Client: The target is the P27 family phage terminase small subunit from Bradyrhizobium.
Target sequence: MTKSNGTAPKHLRKESGEFFKHVMRDFDLDEHHVILLTKACEALDRIEEARAAIKTHGLTYTDRFGTPRARTEVAIERDNRLAVARLFRELGLDLAADGKTAPPALPANR
Starting nanobody, numbered straight along the chain: QVQLQESGGGLVQAGGSLRLSCAASGNITSDYRMGWYRQAPGKEREFVAGIFLTVLPDYADSVKGRFTISRDNAKNTVYLQMNSLKPEDTAVYYCAVTRLYPRSSGSAIYYWGQGTQVTVSS

The two are predicted to dock like this:
């Protein structure tokens, strides 16, 4: 169980851990939602790791028989992106920018 | 407090490309979403693209497949690569930063840049 608003689970990477702490600070989550938030942060970390590996190694490798195969990181990235979308929906977090946020007044007028 | 500085706008022929940059100064954290909006003459400001962290981009339907948003968290900078530009993409493009507060709309914080003009000629 997370102890305080300033503490994230130690296994989270820096950026997802900061996100975790800010959600915990701004919302009063019950235990179920804390578990979902933790899983969402884990999925974000897997996406980042998979994208880094793909950037370094490419989308494919050649197996021992000379056949090109997709790297497993391609599926990891895709599956965790879907998981984040589902977990964020269940948590009530909105990632979509729908244009409903009020724009500022025209910058030149302020 | 966050300050946003756009760059990269200009005049380009239809079919061409531009890359916009927006450097954020100040305390940008992982709960901030960065994005781009645009306002054409006689139209309301509209969403173009946004990205959470470096890995969750989102796009308006009118730009999907042509525009790519990316983010370098180490530099607190968001980029918008605009390809296959059309005259209807002509607008002032604004960088924006907001937080993810879908459970409480009263906690949303917006920071806006001053805008950069993109003009696409036929």
């Amino acid at each position: 169980m997370t102890k305080s608003n300033g503490t994230a689970p130690k296994h989270l990477r820096k950026e997802s851990g900061e996100f975790f702490k800010h959600v915990m600070r701004d919302f009063d989550l019950d235990e179920h939602h804390v578990i979902l938030l933790t899983k969402a942060c884990e999925a974000l970390d897997r996406i980042e790791e998979a994208r880094a590996a793909i950037k370094t190694h490419g989308l494919t490798y050649t197996d021992r028989f000379g056949t090109p195969r997709a790297r497993t990181e391609v599926a990891i990235e895709r599956d965790n992106r879907l998981a984040v979308a589902r977990l964020f929906r269940e948590l009530g977090l909105d990632l979509a920018a729908d244009g409903k946020t009020a724009p500022p007044a025209l910058p030149a007028n302020r | 407090q966050v300050q946003l500085q756009e760059s990269g706008g200009g005049l380009v022929q239809a079919g061409g490309s531009l890359r916009l940059s927006c450097a954020a100064s100040g305390n940008i954290t992982s709960d901030y979403r960065m994005g781009w909006y645009r306002q054409a003459p006689g139209k309301e400001r509209e969403f173009v693209a946004g990205i959470f962290l470096t890995v969750l981009p989102d796009y308006a339907d009118s730009v999907k497949g042509r525009f790519t948003i990316s983010r370098d968290n180490a530099k607190n900078t968001v980029y918008l690569q605009m390809n296959s530009l059309k005259p209807e993409d002509t607008a002032v493009y604004y960088c924006a930063v907001t937080r993810l507060y879908p459970r409480s709309s009263g906690s949303a914080i917006y920071y806006w840049g001053q805008g950069t003009q993109v003009t696409v000629s036929s």
Structures and binding effects alike are computed here, and nothing has been measured. Take R33E first, in CDR1. How does that mutant compare with the parent sequence?

Consultant: R33E is predicted to bind more weakly, so the parent sequence stays as it is. In the parent, the binder's R33 packs against A97, in a loop near the end of the target chain. With glutamate there, the model no longer settles on a reliable complex, so there are no new contacts to read. The replacement swaps a positive charge for a negative one, and the target's acidic D94 lies nearby, so charge repulsion may contribute.

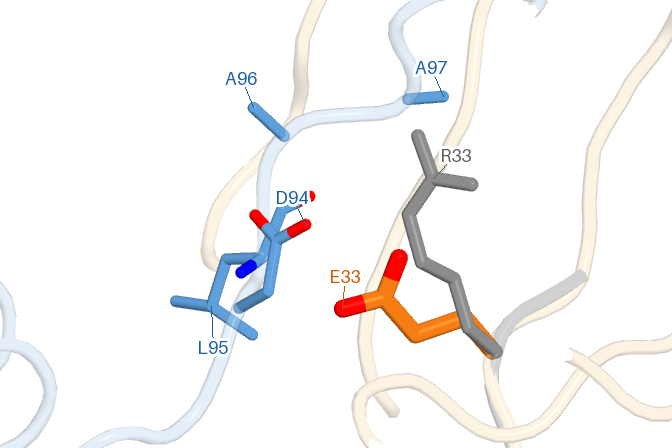
R33E in the binder, with the old side chain in gray, the new one in orange and target residues D94, L95, A96 and A97 in blue; the mutant is laid onto the parent's pose. Throughout, dashed lines are the polar contacts of just the one model drawn; the text counts only contacts that most of the models share.

Client: Next, L53P, in CDR2. What does proline do there?

Consultant: This mutant is less likely to bind, by the model, and is not carried forward. The binder's L53 packs on L44, a nonpolar residue in a target helix. Once proline replaces it, the predicted complex is too uncertain to interpret. Proline is smaller and more rigid than leucine, so it probably fills this greasy spot less well.

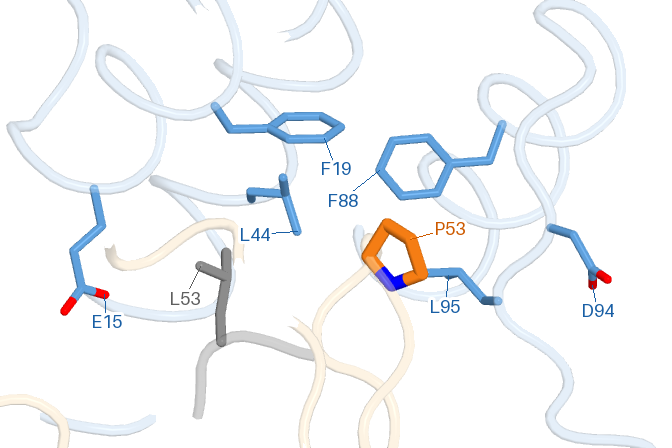
L53P in the binder, laid onto the parent's pose, with target residues E15, F19, L44, F88, D94 and L95.

Client: And L100D, in CDR3?

Consultant: L100D ranks lower than the parent sequence, which remains unchanged. L100 sits against two nonpolar target residues, F19 on a helix and L95 in a loop. The aspartate mutant gives no dependable pose. The likely problem is polarity: a charged side chain gains little from greasy neighbours and pays a price for leaving water.

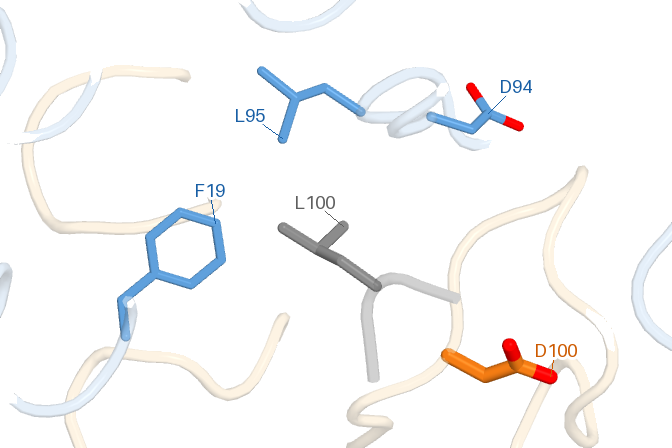
L100D in the binder, laid onto the parent's pose, with target residues F19, D94 and L95.

Client: Back to CDR1, with D31G. What happens when that side chain is removed?

Consultant: D31G is predicted to bind about as well as the parent sequence, so it is not adopted. D31 packs on the target's F19 and H22, but its negative charge also lies close to the target's D26. Glycine removes both the packing and the like charge, which may roughly cancel. That reading is tentative, because the mutant's pose is not reliable.

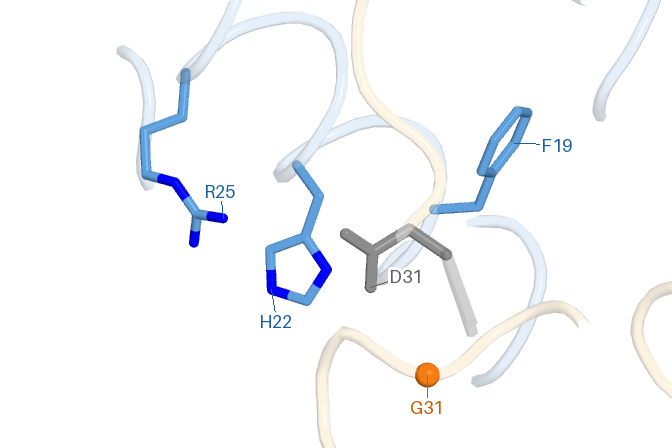
D31G in the binder, laid onto the parent's pose, with target residues F19, H22 and R25.

Client: What about F52L, in CDR2?

Consultant: F52L is superior by the score, and by a large margin, so L52 enters the parent sequence. F52 packs on the target's F19 and F88; L52 keeps both and adds L95. Around it, the binder's L53 now also packs on E15 and F19, and the backbone of S30 hydrogen-bonds to H22. One contact goes, between the binder's Y101 and the target's F27. Leucine stays nonpolar but is smaller than phenylalanine, which may let the neighbouring loops fit more closely.

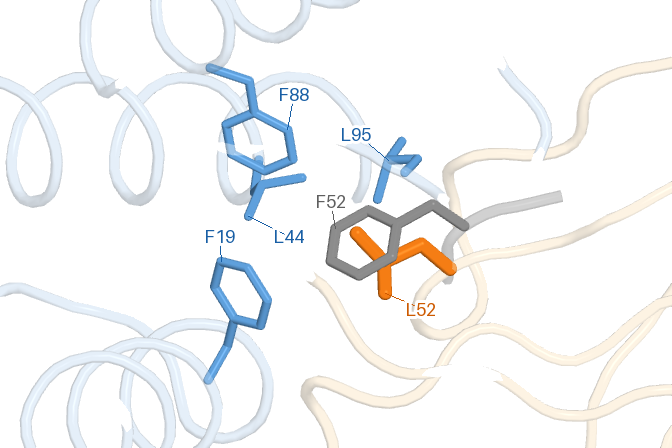
F52L in the binder, with target residues F19, L44, F88 and L95.

Client: Now Y59Q, towards the end of CDR2?

Consultant: The model sees no real difference between Y59Q and the parent sequence, which stays put. Neither Y59 nor Q59 makes a steady contact with the target. With nothing touching the target before or after, a neutral result is unsurprising.

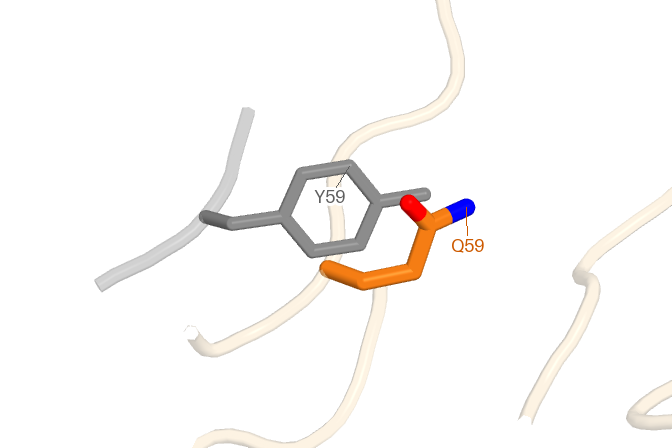
Y59Q in the binder, with no target residue close enough to be drawn.

Client: In CDR3, how does P102L fare?

Consultant: P102L is predicted to strengthen binding, and L102 joins L52 in the parent sequence. P102 packs on F27 in a target loop. L102 keeps that contact and adds L93, further along the chain. Leucine's longer nonpolar side chain probably covers more of this greasy patch than proline can.

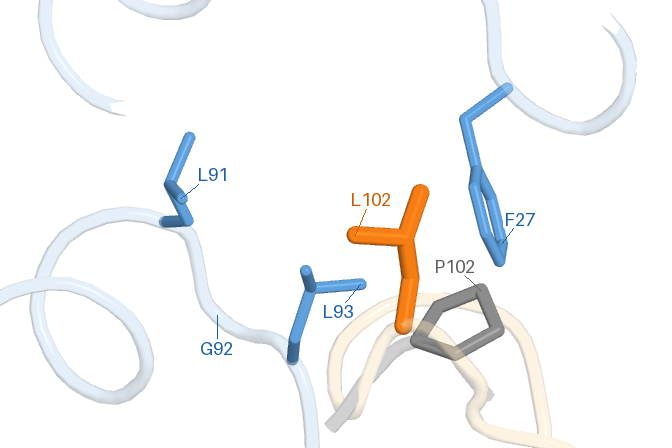
P102L in the binder, with target residues F27, L91, G92 and L93.

Client: Its neighbour, then: R103Q?

Consultant: R103Q ranks lower, and the parent sequence keeps its arginine. R103's side chain hydrogen-bonds to the backbone of the target's R89 and packs on G92 and D94, while its own backbone pairs with that of G92. Q103 retains only the backbone pairing. Elsewhere, the hydrogen bond from S30's backbone to H22 also disappears. Glutamine is shorter and uncharged, so it seems a poor stand-in for arginine beside the acidic D94.

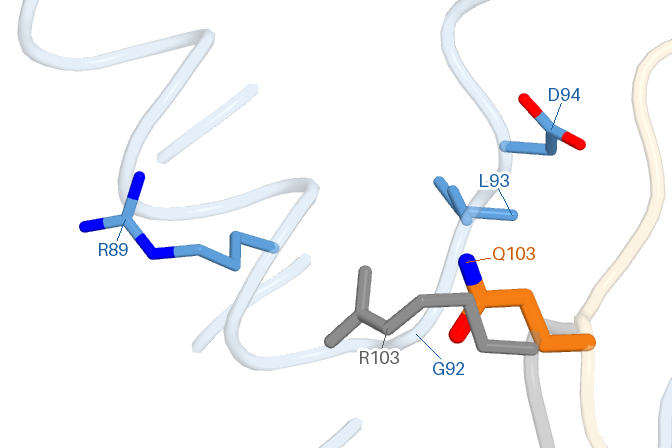
R103Q in the binder, with target residues R89, G92, L93 and D94.

Client: S30G, in CDR1?

Consultant: The predicted effect is a large loss of binding, so S30 stays. Its side chain hydrogen-bonds to the backbone of the target's F19, and S30 makes further hydrogen bonds with H22, one of them through its backbone. G30 has only a marginal contact with R25. The disturbance spreads: the binder's D31, R99 and L102 lose their packing on H22, D26 and L93, while L56 gains R81 and W112 gains L106. Glycine has no hydroxyl to replace serine's, which probably accounts for part of the loss.

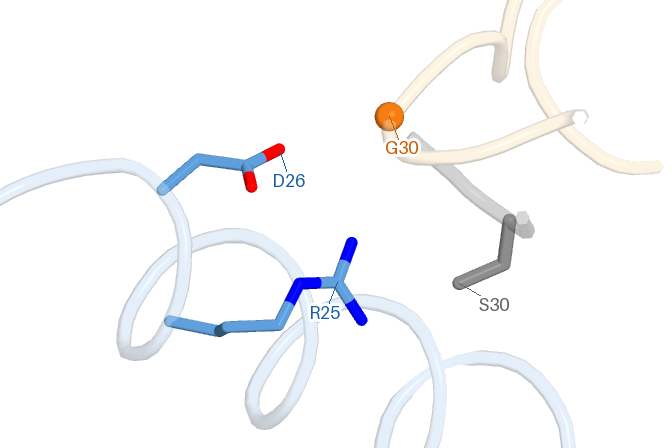
S30G in the binder, with the parent laid onto the mutant's pose and target residues R25 and D26.

Client: Consider R99P, in CDR3.

Consultant: R99P comes out level with the parent sequence and is not carried forward. R99 forms a salt bridge with the target's D26, and P99 touches nothing steadily. Yet the score hardly moves. The binder's Y37 gains packing on A97 and P103, and F47 on A97, while W112 loses P104. These framework contacts may offset the missing salt bridge, though the model does not prove it.

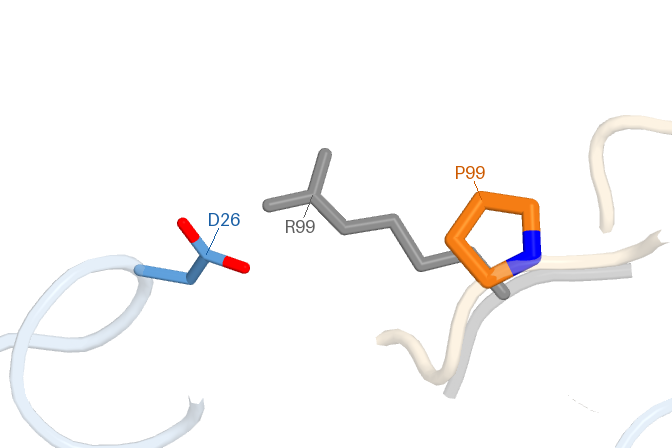
R99P in the binder, with target residue D26.

Client: And R99K, at the same position?

Consultant: Again the mutant is predicted to bind about equally well, and the parent sequence is unchanged. K99 keeps both the packing and the salt bridge with the target's D26, as its positive charge would suggest. Small gains appear elsewhere: Y37 on A97 and P103, and A108 on A96. They bring no clear benefit. Taken with R99P, this suggests that the salt bridge adds little to the score.

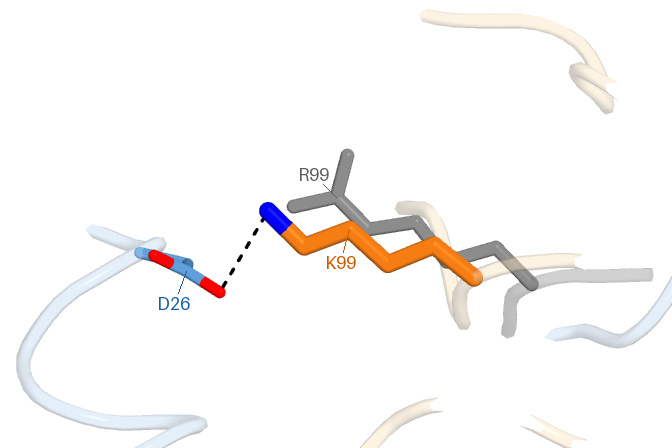
R99K in the binder, with target residue D26.

Client: Y101S, also in CDR3?

Consultant: Y101S is predicted to weaken binding, so Y101 is retained. Tyrosine and serine both pair backbone to backbone with the target's D94, and both have a further hydrogen bond to that residue. What serine loses is the packing on D94. R103 also gives up its packing on G92, while Y37 gains P103. The likely reason is size: serine keeps a hydroxyl but lacks tyrosine's broad aromatic ring.

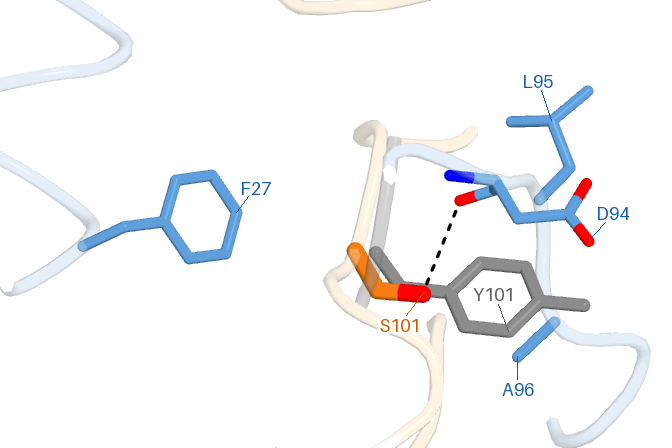
Y101S in the binder, with target residues F27, D94, L95 and A96.

Client: Return to CDR2 with L53F. Does a larger side chain change things?

Consultant: The mutant is inferior by the score, and leucine stays. F53 packs on the same target residues as L53 does in this parent: E15, F19 and L44. The difference lies next door. S30 loses its hydrogen bonds to F19 and H22, and gains only packing on E15. D31 picks up a hydrogen bond to H22, and L100 packs on F88. Phenylalanine's extra bulk may be what pushes S30 out of place.

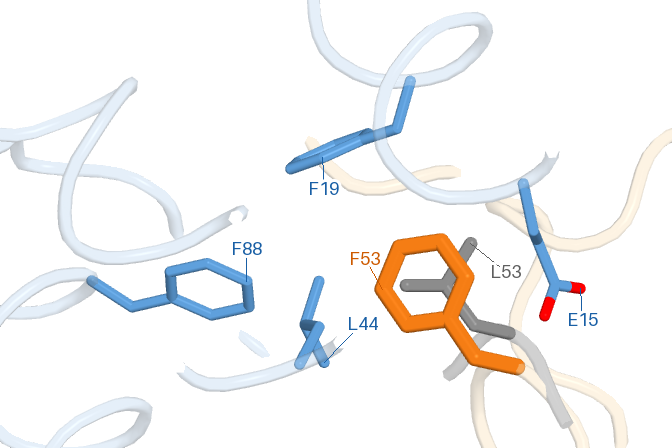
L53F in the binder, with target residues E15, F19, L44 and F88.

Client: L52H, at the position that was phenylalanine at the start?

Consultant: L52H ranks far lower, so L52 remains. In the current parent, L52 packs on F88 of a target helix. With histidine, no trustworthy pose emerges. Histidine is more polar than leucine or phenylalanine, and is probably ill-suited to these nonpolar surroundings.

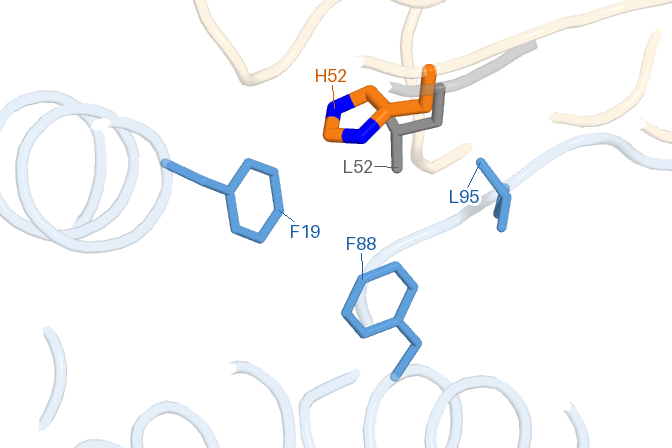
L52H in the binder, laid onto the parent's pose, with target residues F19, F88 and L95.

Client: L56A, a little further along CDR2?

Consultant: This mutant is much less likely to bind, by the model, and the parent sequence holds. L56 packs on the target's L44. Alanine is still nonpolar but much smaller, and the complex is no longer predicted with confidence. The lost bulk probably leaves L44 poorly covered.

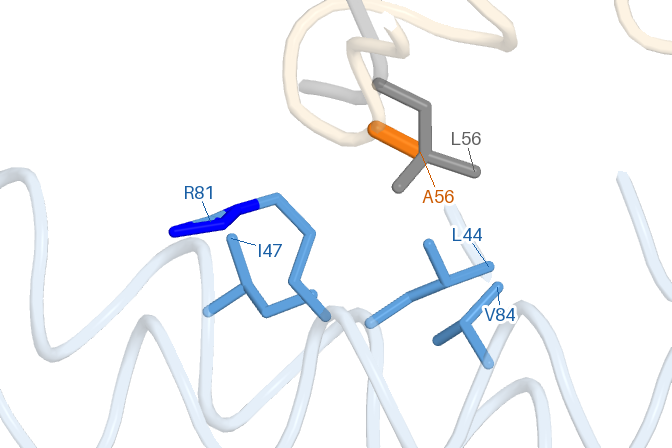
L56A in the binder, with target residues L44, I47, R81 and V84.

Client: A108L, late in CDR3?

Consultant: A108L is predicted to make essentially no difference, so alanine is kept. A108 has no steady contact with the target, whereas L108 packs on A96 and T101. W112, however, loses its packing on P104. The exchange may balance out, but the contacts alone do not settle why.

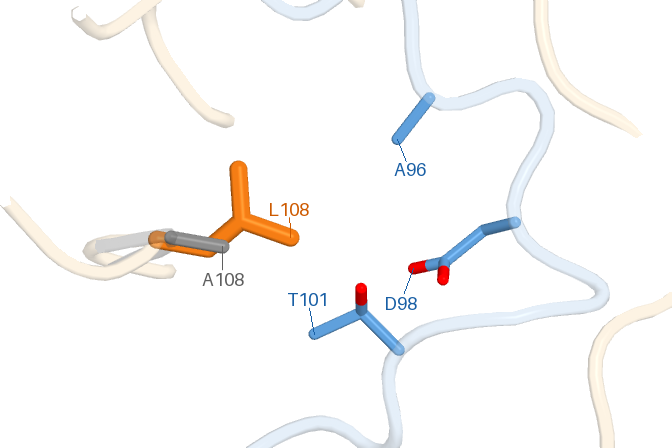
A108L in the binder, with target residues A96, D98 and T101.

Client: And D31L, in CDR1?

Consultant: D31L is predicted to bind more tightly than the parent sequence, and L31 is carried forward. D31 packs on the target's F19 and H22 with its charge close to D26. L31 keeps both contacts and adds V23 and D26. S30 exchanges its hydrogen bond to F19's backbone for packing on F19, and Y37 gains P103. Leucine removes the like charge and offers a larger nonpolar surface, which is the probable source of the gain.

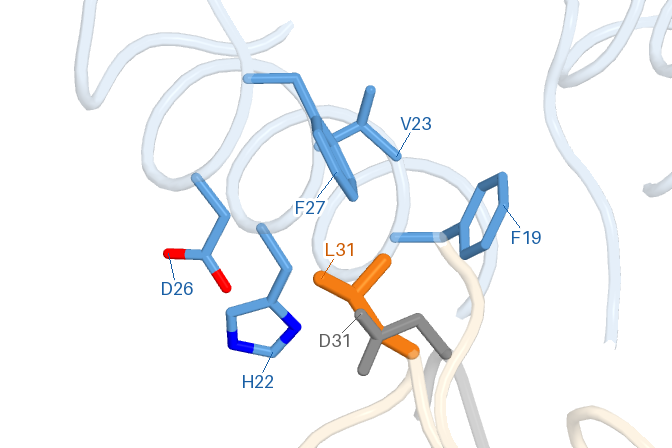
D31L in the binder, with target residues F19, H22, V23, D26 and F27.

Client: Which sequence is the overall best, then?

Consultant: The parent sequence as it now stands, carrying D31L/F52L/P102L. It ranks far higher than the starting nanobody, and its pose is predicted with confidence.
Final nanobody: QVQLQESGGGLVQAGGSLRLSCAASGNITSLYRMGWYRQAPGKEREFVAGILLTVLPDYADSVKGRFTISRDNAKNTVYLQMNSLKPEDTAVYYCAVTRLYLRSSGSAIYYWGQGTQVTVSS

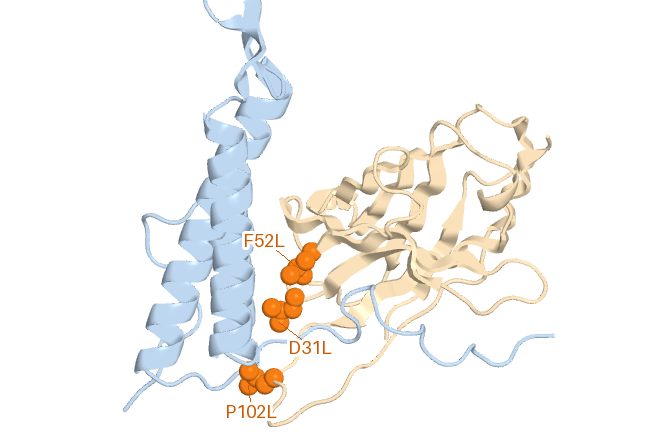
The whole final complex, with the target in pale blue, the binder in pale orange and the side chains that differ from the start as orange spheres.

Client: What does this target want from a binder?

Consultant: The predictions favor a nonpolar core, framed by a few well-placed polar contacts.

In CDR2, they favor leucine at 52, 53 and 56, facing the target's F19, L44 and F88. Position 52 tolerates phenylalanine less well and histidine very poorly. Position 53 accepts neither proline nor phenylalanine without a loss, and alanine at 56 looks too small.

In CDR3, L100 should stay nonpolar against F19 and L95, since aspartate there scores worse. L102 suits F27 and L93 better than proline does. Y101 is worth keeping for its packing on D94, and R103 for its contacts with R89, G92 and D94.

In CDR1, the model favors leucine at 31, beside F19, H22 and V23. Glycine at that position, tried in the starting sequence, brings no gain, so removing the charge may not be enough by itself. S30 matters for its hydrogen bonding near H22, and glycine there is costly. Glutamate at 33 is best avoided.

Positions 59, 99 and 108 look more forgiving, at least for the replacements tried. The salt bridge from R99 to D26 appears dispensable.

In short, the predictions favor medium-sized nonpolar side chains against the greasy helix faces, and advise against putting acidic or strongly polar groups there.